Binder substitutions against a cupin domain-containing protein

The target is a cupin domain-containing protein from Pseudomonadota.

Target sequence: MHKFIALGVMAMCFCTSTVHAATKVTPLLVHDLKGIPGKEGAMLRVDYAPGESDPIHRHNASVFVYVLKGAITMQVKGQAPVTLHEGQTFFEGPDDVHLLGQNASKTEPAEFLAFFVKDKLVPFIFPVH

Starting minibinder sequence: SESFEELKKLLAELAKEAGDDEEIKEMLKYAAKQMAQFMKENGGNGSPSYTKSMIKLFRRQLEAIRERIKERKKQ

In silico complex, binder last:
């Protein structure tokens, strides 16, 4: 048991260099909203690595958030930050500036659904400076 | 596939069109990152129907950025 730790450490050191993956966005479903001309719905899964955060942005869309795993901290400009746990929800409107979007944990991953209602020719992200 | 190669070509064209526009450059960087992550995860084992849907999504996102470039040139 103790004698094999040295080889395991070397392998684990190489593995740990890849532990902090960047924010991952996985589109799950995109569909035209024929009852609302010019709009589409887009359901994305977002994965935050431990300690990961988004830059300040806006969406020019309505965005519904549902936490799947772990905890995230979200803040829209003009509102207090809120930490959301599994099963909890959050909403951003088309005029909202997203000041804070981050994993609430420095040790555990987090996952959430983001459901967009947006114009078809509007990008998901607009940077804010 | 051919469709993904079309997306890479469109991305390169939009990068040229962006010039020094920092907003557009950041939007293109984000789109490129998402496309690269998709290909890394789905290059060998992705469902054909899921891959087709995601190529459509990425095309719409790049076209949305093209429309944003047009809007910013009018201003």
């Amino acid at each position: 048991m103790h004698k094999f730790i040295a080889l395991g450490v070397m392998a684990m050191c190489f593995c740990t260099s890849t532990v902090h993956a960047a924010t991952k966005v996985t589109p799950l479903l995109v569909h035209d909203l024929k009852g609302i001309p010019g709009k589409e719905g887009a359901m994305l899964r977002v994965d935050y690595a431990p300690g990961e955060s988004d830059p300040i942005h806006r969406h020019n869309a309505s965005v519904f958030v549902y936490v799947l795993k772990g905890a995230i901290t979200m803040q829209v400009k003009g509102q207090a930050p809120v930490t959301l746990h599994e099963g909890q929800t959050f909403f951003e409107g088309p005029d909202d500036v997203h000041l804070l979007g981050q994993n609430a944990s420095k040790t555990e991953p987090a996952e959430f659904l983001a459901f967009f209602v947006k114009d078809k020719l509007v990008p998901f992200i607009f940077p804010v400076h | 596939s051919e469709s993904f190669e079309e997306l890479k070509k469109l991305l390169a064209e939009l990068a040229k069109e962006a010039g020094d526009d920092e907003e557009i450059k950041e939007m293109l960087k984000y789109a490129a990152k998402q496309m690269a992550q998709f290909m890394k995860e789905n290059g060998g084992n992705g469902s054909p129907s899921y891959t087709k849907s995601m190529i459509k999504l990425f095309r719409r996102q790049l076209e949305a950025i093209r429309e944003r470039i047009k809007e910013r040139k009018k201003q």

All structures and binding outcomes here are computed predictions, and none has been measured.

Problem 1. The starting binder is the first working design. Its Ile65, in helix 3, only grazes target Pro123. What does the substitution p.Ile65Val do?

Solution. Predicted stability is about the same, and the working design is kept. Val65 makes no consistent contact with the target, so the deleted methyl group probably contributes little.

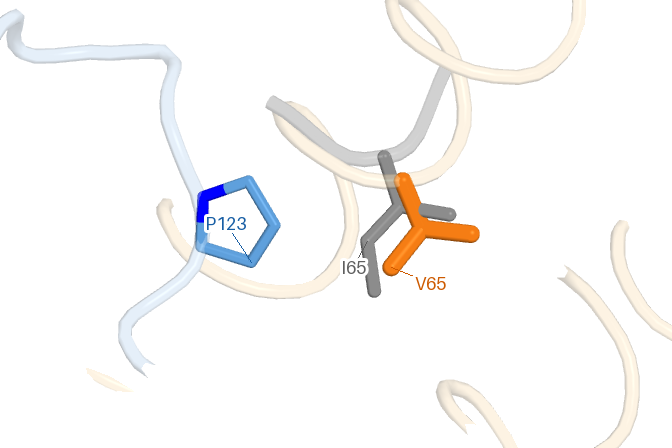
The p.Ile65Val substitution near target Pro123, with the old side chain gray, the new one orange and target residues blue. In every panel, a dashed line is a polar contact in that particular model; only those that persist from model to model count as bonds in the text.

Problem 2. Binder Leu57, in helix 3, rests against target Pro27, Val30 and Phe124. How does the complex respond to p.Leu57Val?

Solution. This variant is predicted to destabilize the complex, so Leu57 stays. The binder cannot be placed reliably, leaving its new contacts unknown. Valine is shorter and less suited to a helix, and may fail to reach across this hydrophobic patch.

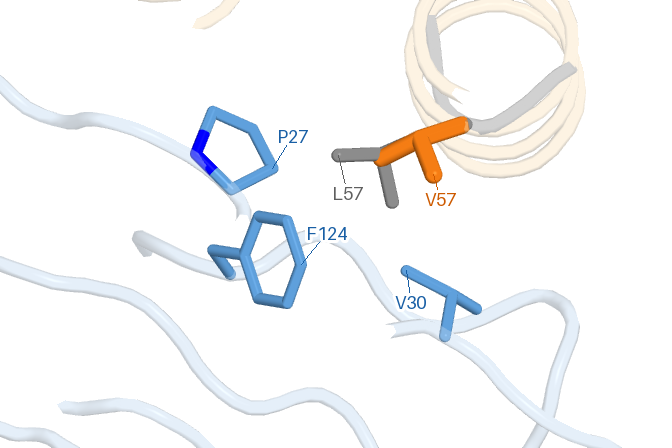
An overlay of p.Leu57Val with target Pro27, Val30 and Phe124.

Problem 3. Binder Glu26, in helix 2, touches target Pro127 and hydrogen-bonds to His129. Binder Glu67, in helix 3, lies against target Leu121. What follows from combining p.Glu26Gln and p.Glu67Met?

Solution. The pair leaves predicted stability essentially unchanged and is not adopted. Both positions keep their packing partners. The bond to target His129 disappears, while binder Lys33 gains one to the backbone of target Thr23. These changes may be individually minor, or they may offset each other.

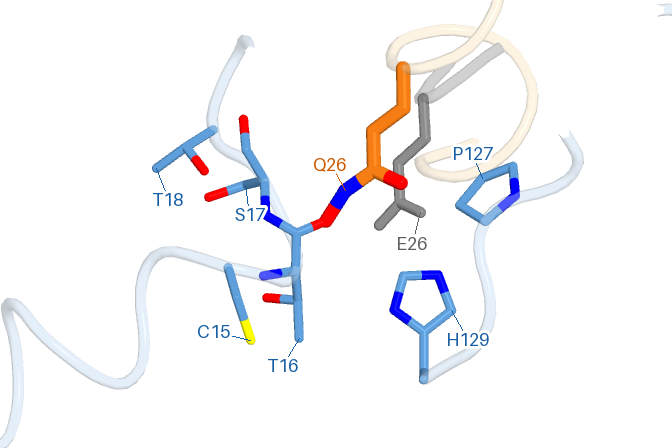
The p.Glu26Gln site with target residues including Pro127 and His129.

Problem 4. Binder Glu23, in helix 2, also sits against target Pro127. What happens when p.Glu23Gln removes its charge?

Solution. The complex is predicted to be less stable, and Glu23 is retained. No dependable binding arrangement emerges. Since the side chains are similar in size, the charge may matter, although the proline contact does not explain why.

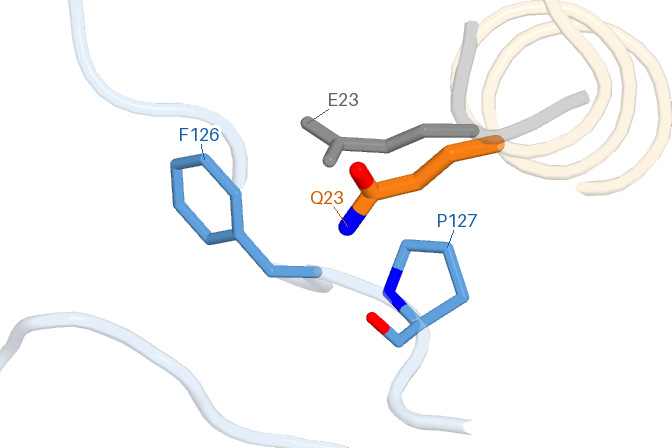
An overlay of p.Glu23Gln with target Phe126 and Pro127.

Problem 5. Binder Glu41, in helix 2, lies along target Lys24 and forms a salt bridge with it. Binder Met54, in helix 3, touches target Pro27. What is the joint effect of p.Glu41Asp and p.Met54Ala?

Solution. Together they are predicted to stabilize the complex, and both enter the working design. Asp41 keeps the salt bridge without the packing, and Ala54 still meets the proline. Binder Ser53 and Lys56 gain hydrogen bonds to the target backbone at Leu28 and Val30 respectively, while binder Tyr50 loses its bond to the backbone of target Pro27. Shorter side chains may let helix 3 settle against this strand, but neither substitution can be credited alone.

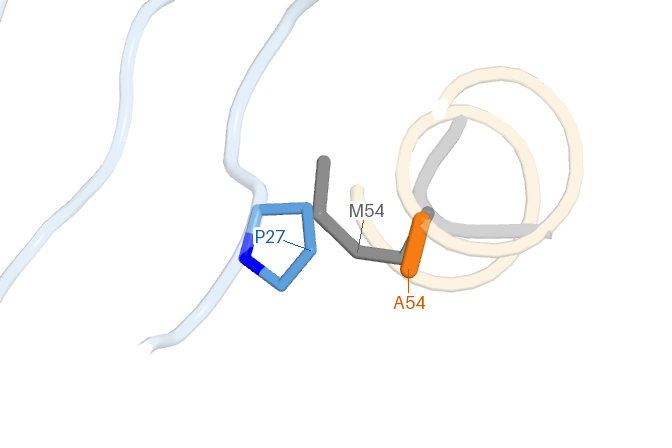
An overlay of p.Met54Ala with target Pro27.

Problem 6. Binder Lys56, in helix 3, now leans on target Val30 and hydrogen-bonds to its backbone. What does the charge reversal p.Lys56Glu do?

Solution. It is predicted to stabilize the complex greatly and is carried forward. Glu56 still touches the valine, but the backbone bonds from binder positions 53 and 56 are gone, so the contacts do not explain the gain. One possibility is a more favorable charge balance with binder Arg60, a helical turn away.

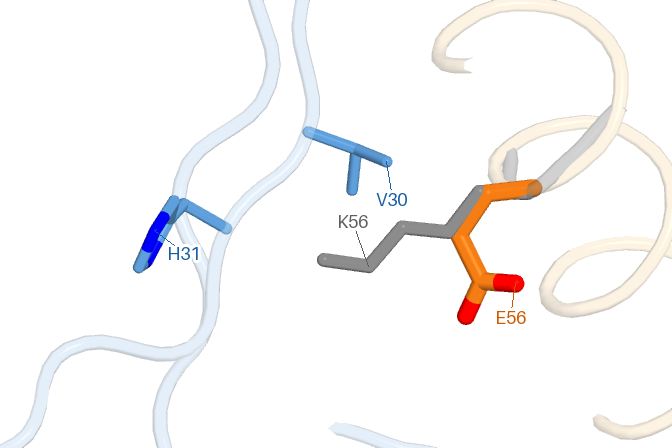
The p.Lys56Glu site beside target Val30 and His31.

Problem 7. In helix 3, binder Tyr50 covers target Thr26 and Leu28, and binder Glu56 touches target Val30. How does p.Tyr50Ser fare alongside p.Glu56Lys?

Solution. A large destabilization is predicted, and neither is kept. Ser50 has no lasting target contact, Lys56 regains its backbone bond, and binder Phe38 parts from target Pro27. Undoing the previous substitution probably accounts for some or all of the loss. Removing the aromatic ring may add to it, but its share is not isolated.

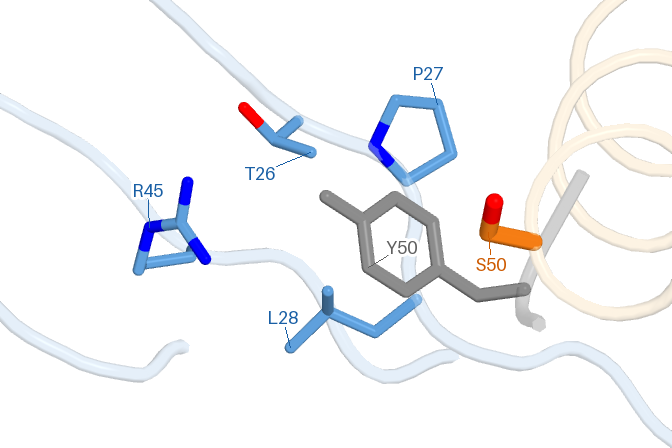
The p.Tyr50Ser site with target Thr26, Pro27, Leu28 and Arg45.

Problem 8. Binder Tyr30, in helix 2, lies against target Ile125. What comes of p.Tyr30Gln?

Solution. The substitution is predicted to destabilize the complex strongly, so Tyr30 remains. Gln30 touches target Pro123 instead, and the binder shifts. Despite new contacts elsewhere, binder Glu23 and Glu26 leave target Pro127, and the bond to target His129 breaks. The broad ring probably holds helix 2 in register along this loop in a way that a flexible, polar side chain cannot.

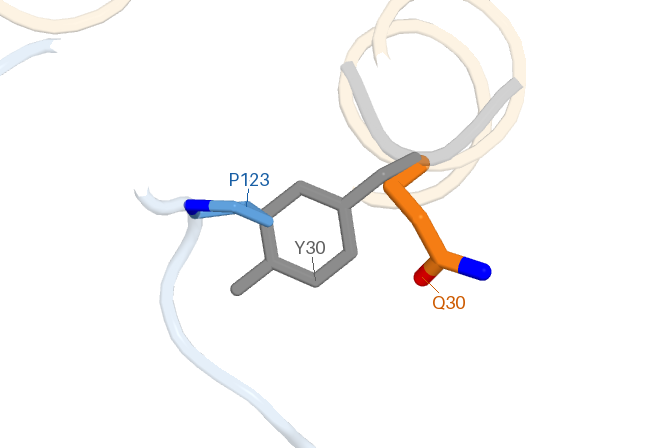
An overlay of p.Tyr30Gln with target Pro123.

Problem 9. In the working design, Leu57 contacts target Pro27, Val30, Leu44 and Phe124. What is the effect of p.Leu57Asp?

Solution. Predicted stability falls sharply, and the variant is set aside. Its placement on the target is too uncertain to assign contacts. Burying a short, charged side chain among nonpolar residues would probably strip away its water without supplying a partner in return.

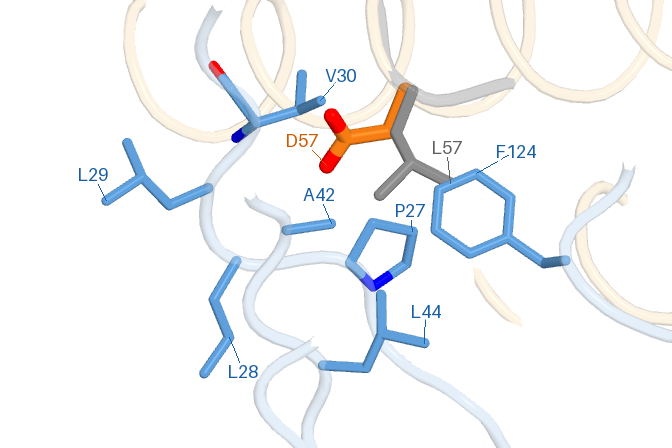
An overlay of p.Leu57Asp with target residues including Pro27, Val30, Leu44 and Phe124.

Problem 10. With binder Leu57 facing that same patch, what does p.Leu57Phe do?

Solution. This variant is predicted to stabilize the complex and becomes the working design. Phe57 keeps the leucine's partners and also reaches target Ala42, while binder Tyr30 gains contact with target Phe124. The larger, flat ring appears to fill the hydrophobic site more completely.

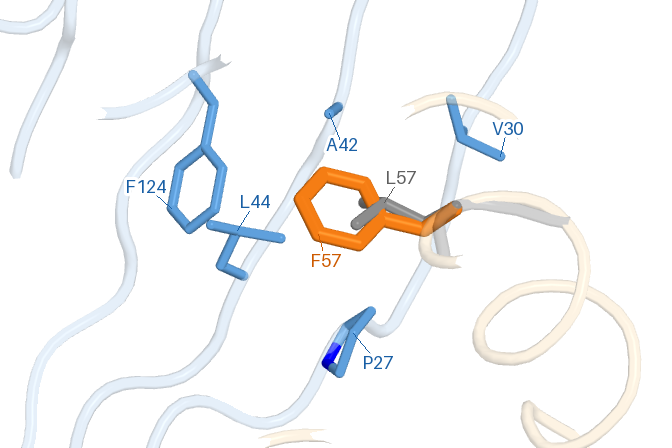
An overlay of p.Leu57Phe with target Pro27, Val30, Ala42, Leu44 and Phe124.

Problem 11. Binder Ser53, in helix 3, lightly brushes target Leu28, Leu29 and Val30. What happens when p.Ser53Thr adds a methyl group?

Solution. The addition is predicted to destabilize the complex, and Ser53 stays. Thr53 presses on target Pro27, Leu28 and Leu29, and binder Ile65 meets target Pro123. However, binder Phe38 loses target Thr26, and binder Glu56 loses target Val30. The branched side chain may prop its neighbors away from the strand.

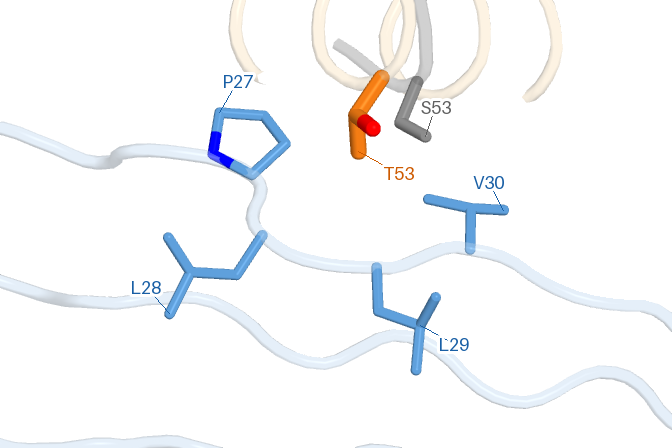
The p.Ser53Thr site along target Pro27 to Val30.

Problem 12. Binder Asn42, in helix 2, has no regular target partner, while binder Phe58, in helix 3, touches target Pro27. What results from p.Asn42Glu with p.Phe58Leu?

Solution. The prediction is a less stable complex, so both are dropped. Neither new residue holds a target contact. Binder Gln34 loses target Val25 and binder Tyr30 loses target Phe124, although binder Gln37 and Ser53 gain backbone bonds. Loss of the ring against the proline is a plausible cause, but the substitutions are not tested separately.

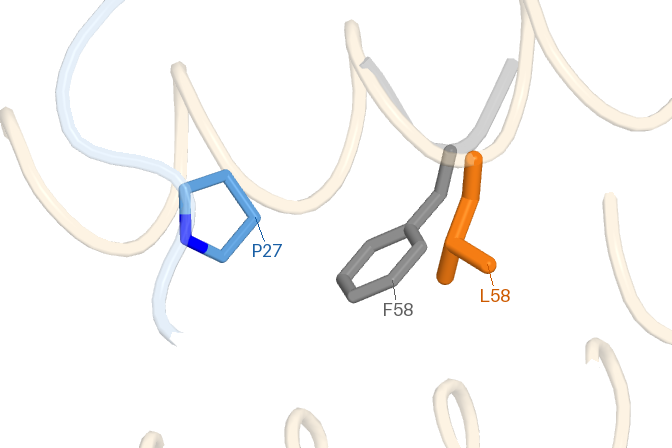
The p.Phe58Leu site beside target Pro27.

Problem 13. Binder Ala64, in helix 3, sits against the target loop at Leu121, Val122 and Pro123. How does p.Ala64Glu affect the complex?

Solution. It is predicted to destabilize the complex severely and is not adopted. Glu64 keeps the loop contacts and forms a salt bridge with target Lys118, but it also approaches the like charge of target Glu40. The binder moves, and its Gln61 loses both packing and a backbone bond with target Phe124. Bulk and repulsion probably outweigh the new bridge.

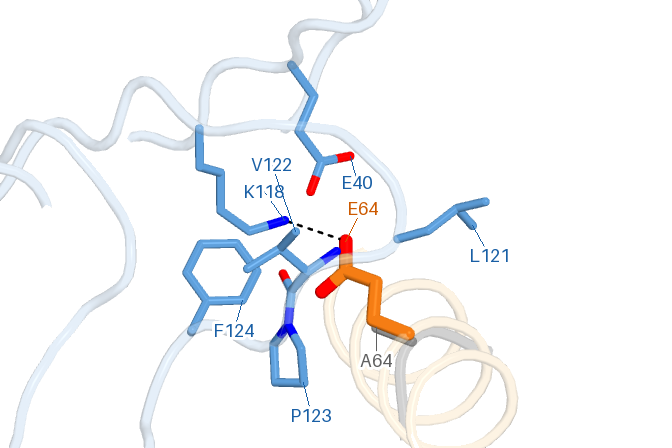
The p.Ala64Glu site with target Glu40, Lys118 and Leu121 to Phe124.

Problem 14. Binder Ala64 still faces target Leu121, Val122 and Pro123. What about the uncharged substitution p.Ala64Val?

Solution. A large loss of stability is again predicted, and Ala64 remains. Val64 touches the same residues, but the binder shifts and helix 2 loses contacts with target Phe126, Pro127 and His129. Since charged and nonpolar replacements both displace the binder, limited space is the likeliest shared explanation.

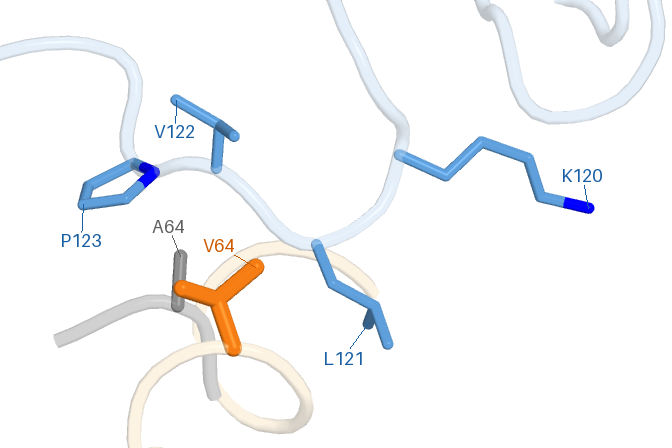
The p.Ala64Val site with target Lys120 to Pro123.

Problem 15. Binder Arg68, in helix 3, rests on target Phe126. What does p.Arg68Glu do?

Solution. Little changes in predicted stability, and the working design stands. Glu68 only skims target Pro123 and Phe126, while binder Ile65 settles against that proline. The arginine contact seems either dispensable or readily compensated.

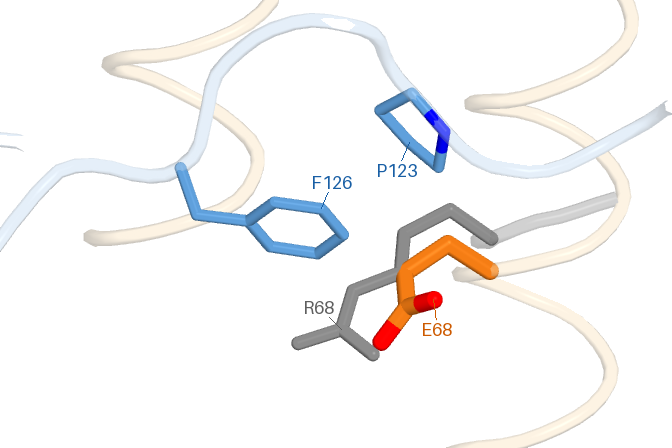
The p.Arg68Glu site near target Pro123 and Phe126.

Problem 16. Binder Arg60, in helix 3, touches target Val30 and forms salt bridges with target Asp32 and Glu40. How does p.Arg60Trp fare?

Solution. Tryptophan is predicted to destabilize the complex, so Arg60 is kept. Trp60 lies against target Val30, His31 and Glu40 but cannot form the salt bridges. Binder Phe57 also loses target Ala42, and binder Tyr30 and Gln34 give up some contact. This acidic spot appears to suit a positive charge better than a bulky ring.

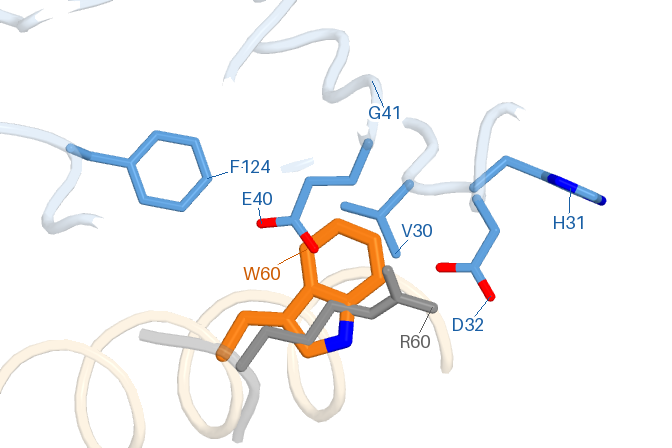
The p.Arg60Trp site with target residues including Val30, His31, Asp32 and Glu40.

Problem 17. Binder Glu67 lies against target Leu121. What follows from p.Glu67Leu?

Solution. The complex is predicted to be about as stable as before, and Glu67 stays. Leu67 makes the same contact, as methionine does in variant 3. The carbon portion of glutamate may already supply all the packing that this position offers.

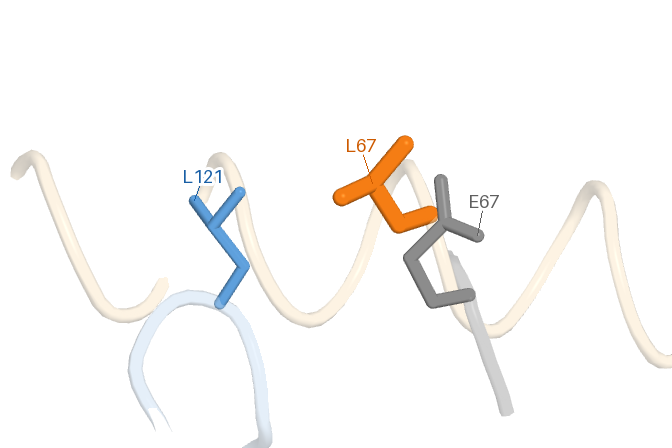
The p.Glu67Leu site beside target Leu121.

Problem 18. Binder Glu63, in helix 3, makes glancing contact with target Leu121. What is the effect of p.Glu63Asp?

Solution. The predicted effect is roughly neutral, and the substitution is not taken up. Asp63 keeps both the charge and the faint contact, which suggests that this small change in length matters little at the interface's edge.

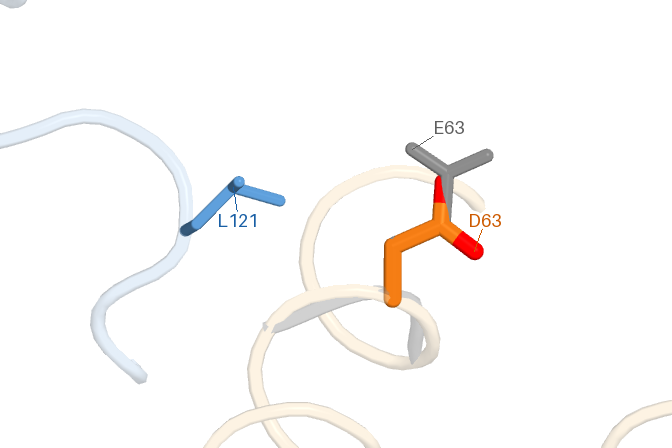
The p.Glu63Asp site near target Leu121.

Problem 19. Binder Phe57 contacts target Pro27, Val30, Ala42, Leu44 and Phe124. What happens with p.Phe57Met?

Solution. The variant is predicted to destabilize the complex, and Phe57 is retained. Met57 reaches the same residues and adds target Leu29. However, binder Tyr30 loses its packing with target Phe124, and binder Gln34 and Gln61 lose backbone bonds to target Val25 and Phe124 respectively. A flexible chain may support the surrounding interface less well than a rigid ring.

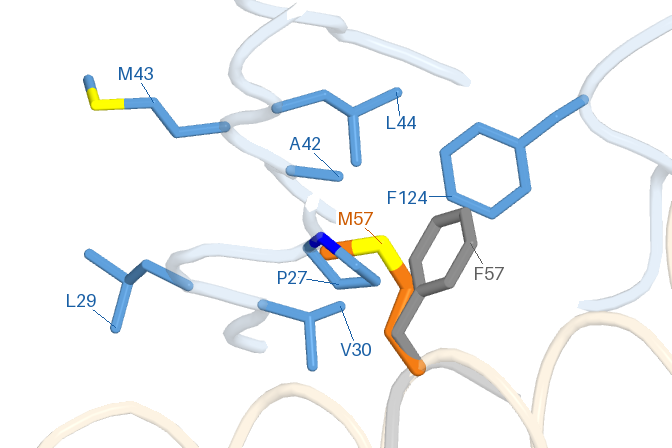
The p.Phe57Met site with target residues including Pro27, Leu29, Val30, Ala42, Leu44 and Phe124.

The best design overall is variant 10, which carries p.Glu41Asp, p.Met54Ala, p.Lys56Glu and p.Leu57Phe. Its interface is modelled with confidence, and its complex is predicted to be far more stable than that of the starting binder.

Final sequence: SESFEELKKLLAELAKEAGDDEEIKEMLKYAAKQMAQFMKDNGGNGSPSYTKSAIEFFRRQLEAIRERIKERKKQ

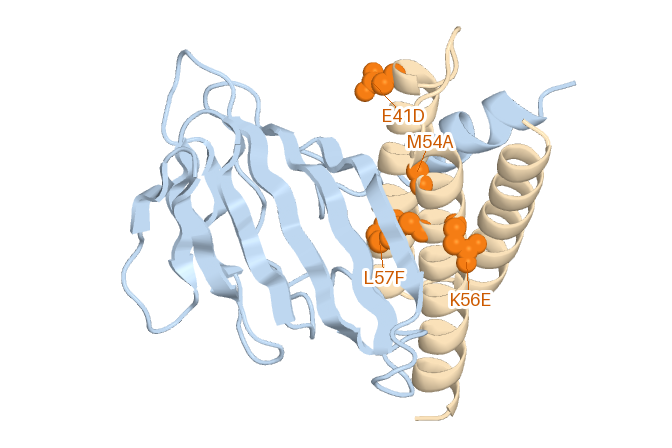
The whole final complex, with the target pale blue, the binder pale orange and the side chains that differ from the start as orange spheres.

For this target, the predictions favor a binder that covers the strand around target Pro27 and the loop from target Leu121 to His129. At the center, binder position 57 needs a large hydrophobic side chain, with phenylalanine the best of those tried. Around it, the favored binder residues are an aromatic Tyr30 against the loop, a positive Arg60 facing target Asp32 and Glu40, and small side chains at Ser53 and especially Ala64. Glutamate is strongly preferred to lysine at binder position 56, and preferred to glutamine at 23, though the contacts explain neither preference. Binder Asp41 and Ala54 are supported only as a pair, and the case for keeping Tyr50 and Phe58 also rests on combined substitutions.

The binder's positions 63, 65, 67 and 68 tolerate the changes tried without a predicted gain. The predictions argue against a short or charged residue at 57, extra bulk at 53 or 64, and giving up the ring at 30 or the salt bridges at 60, even when the replacement makes new contacts of its own.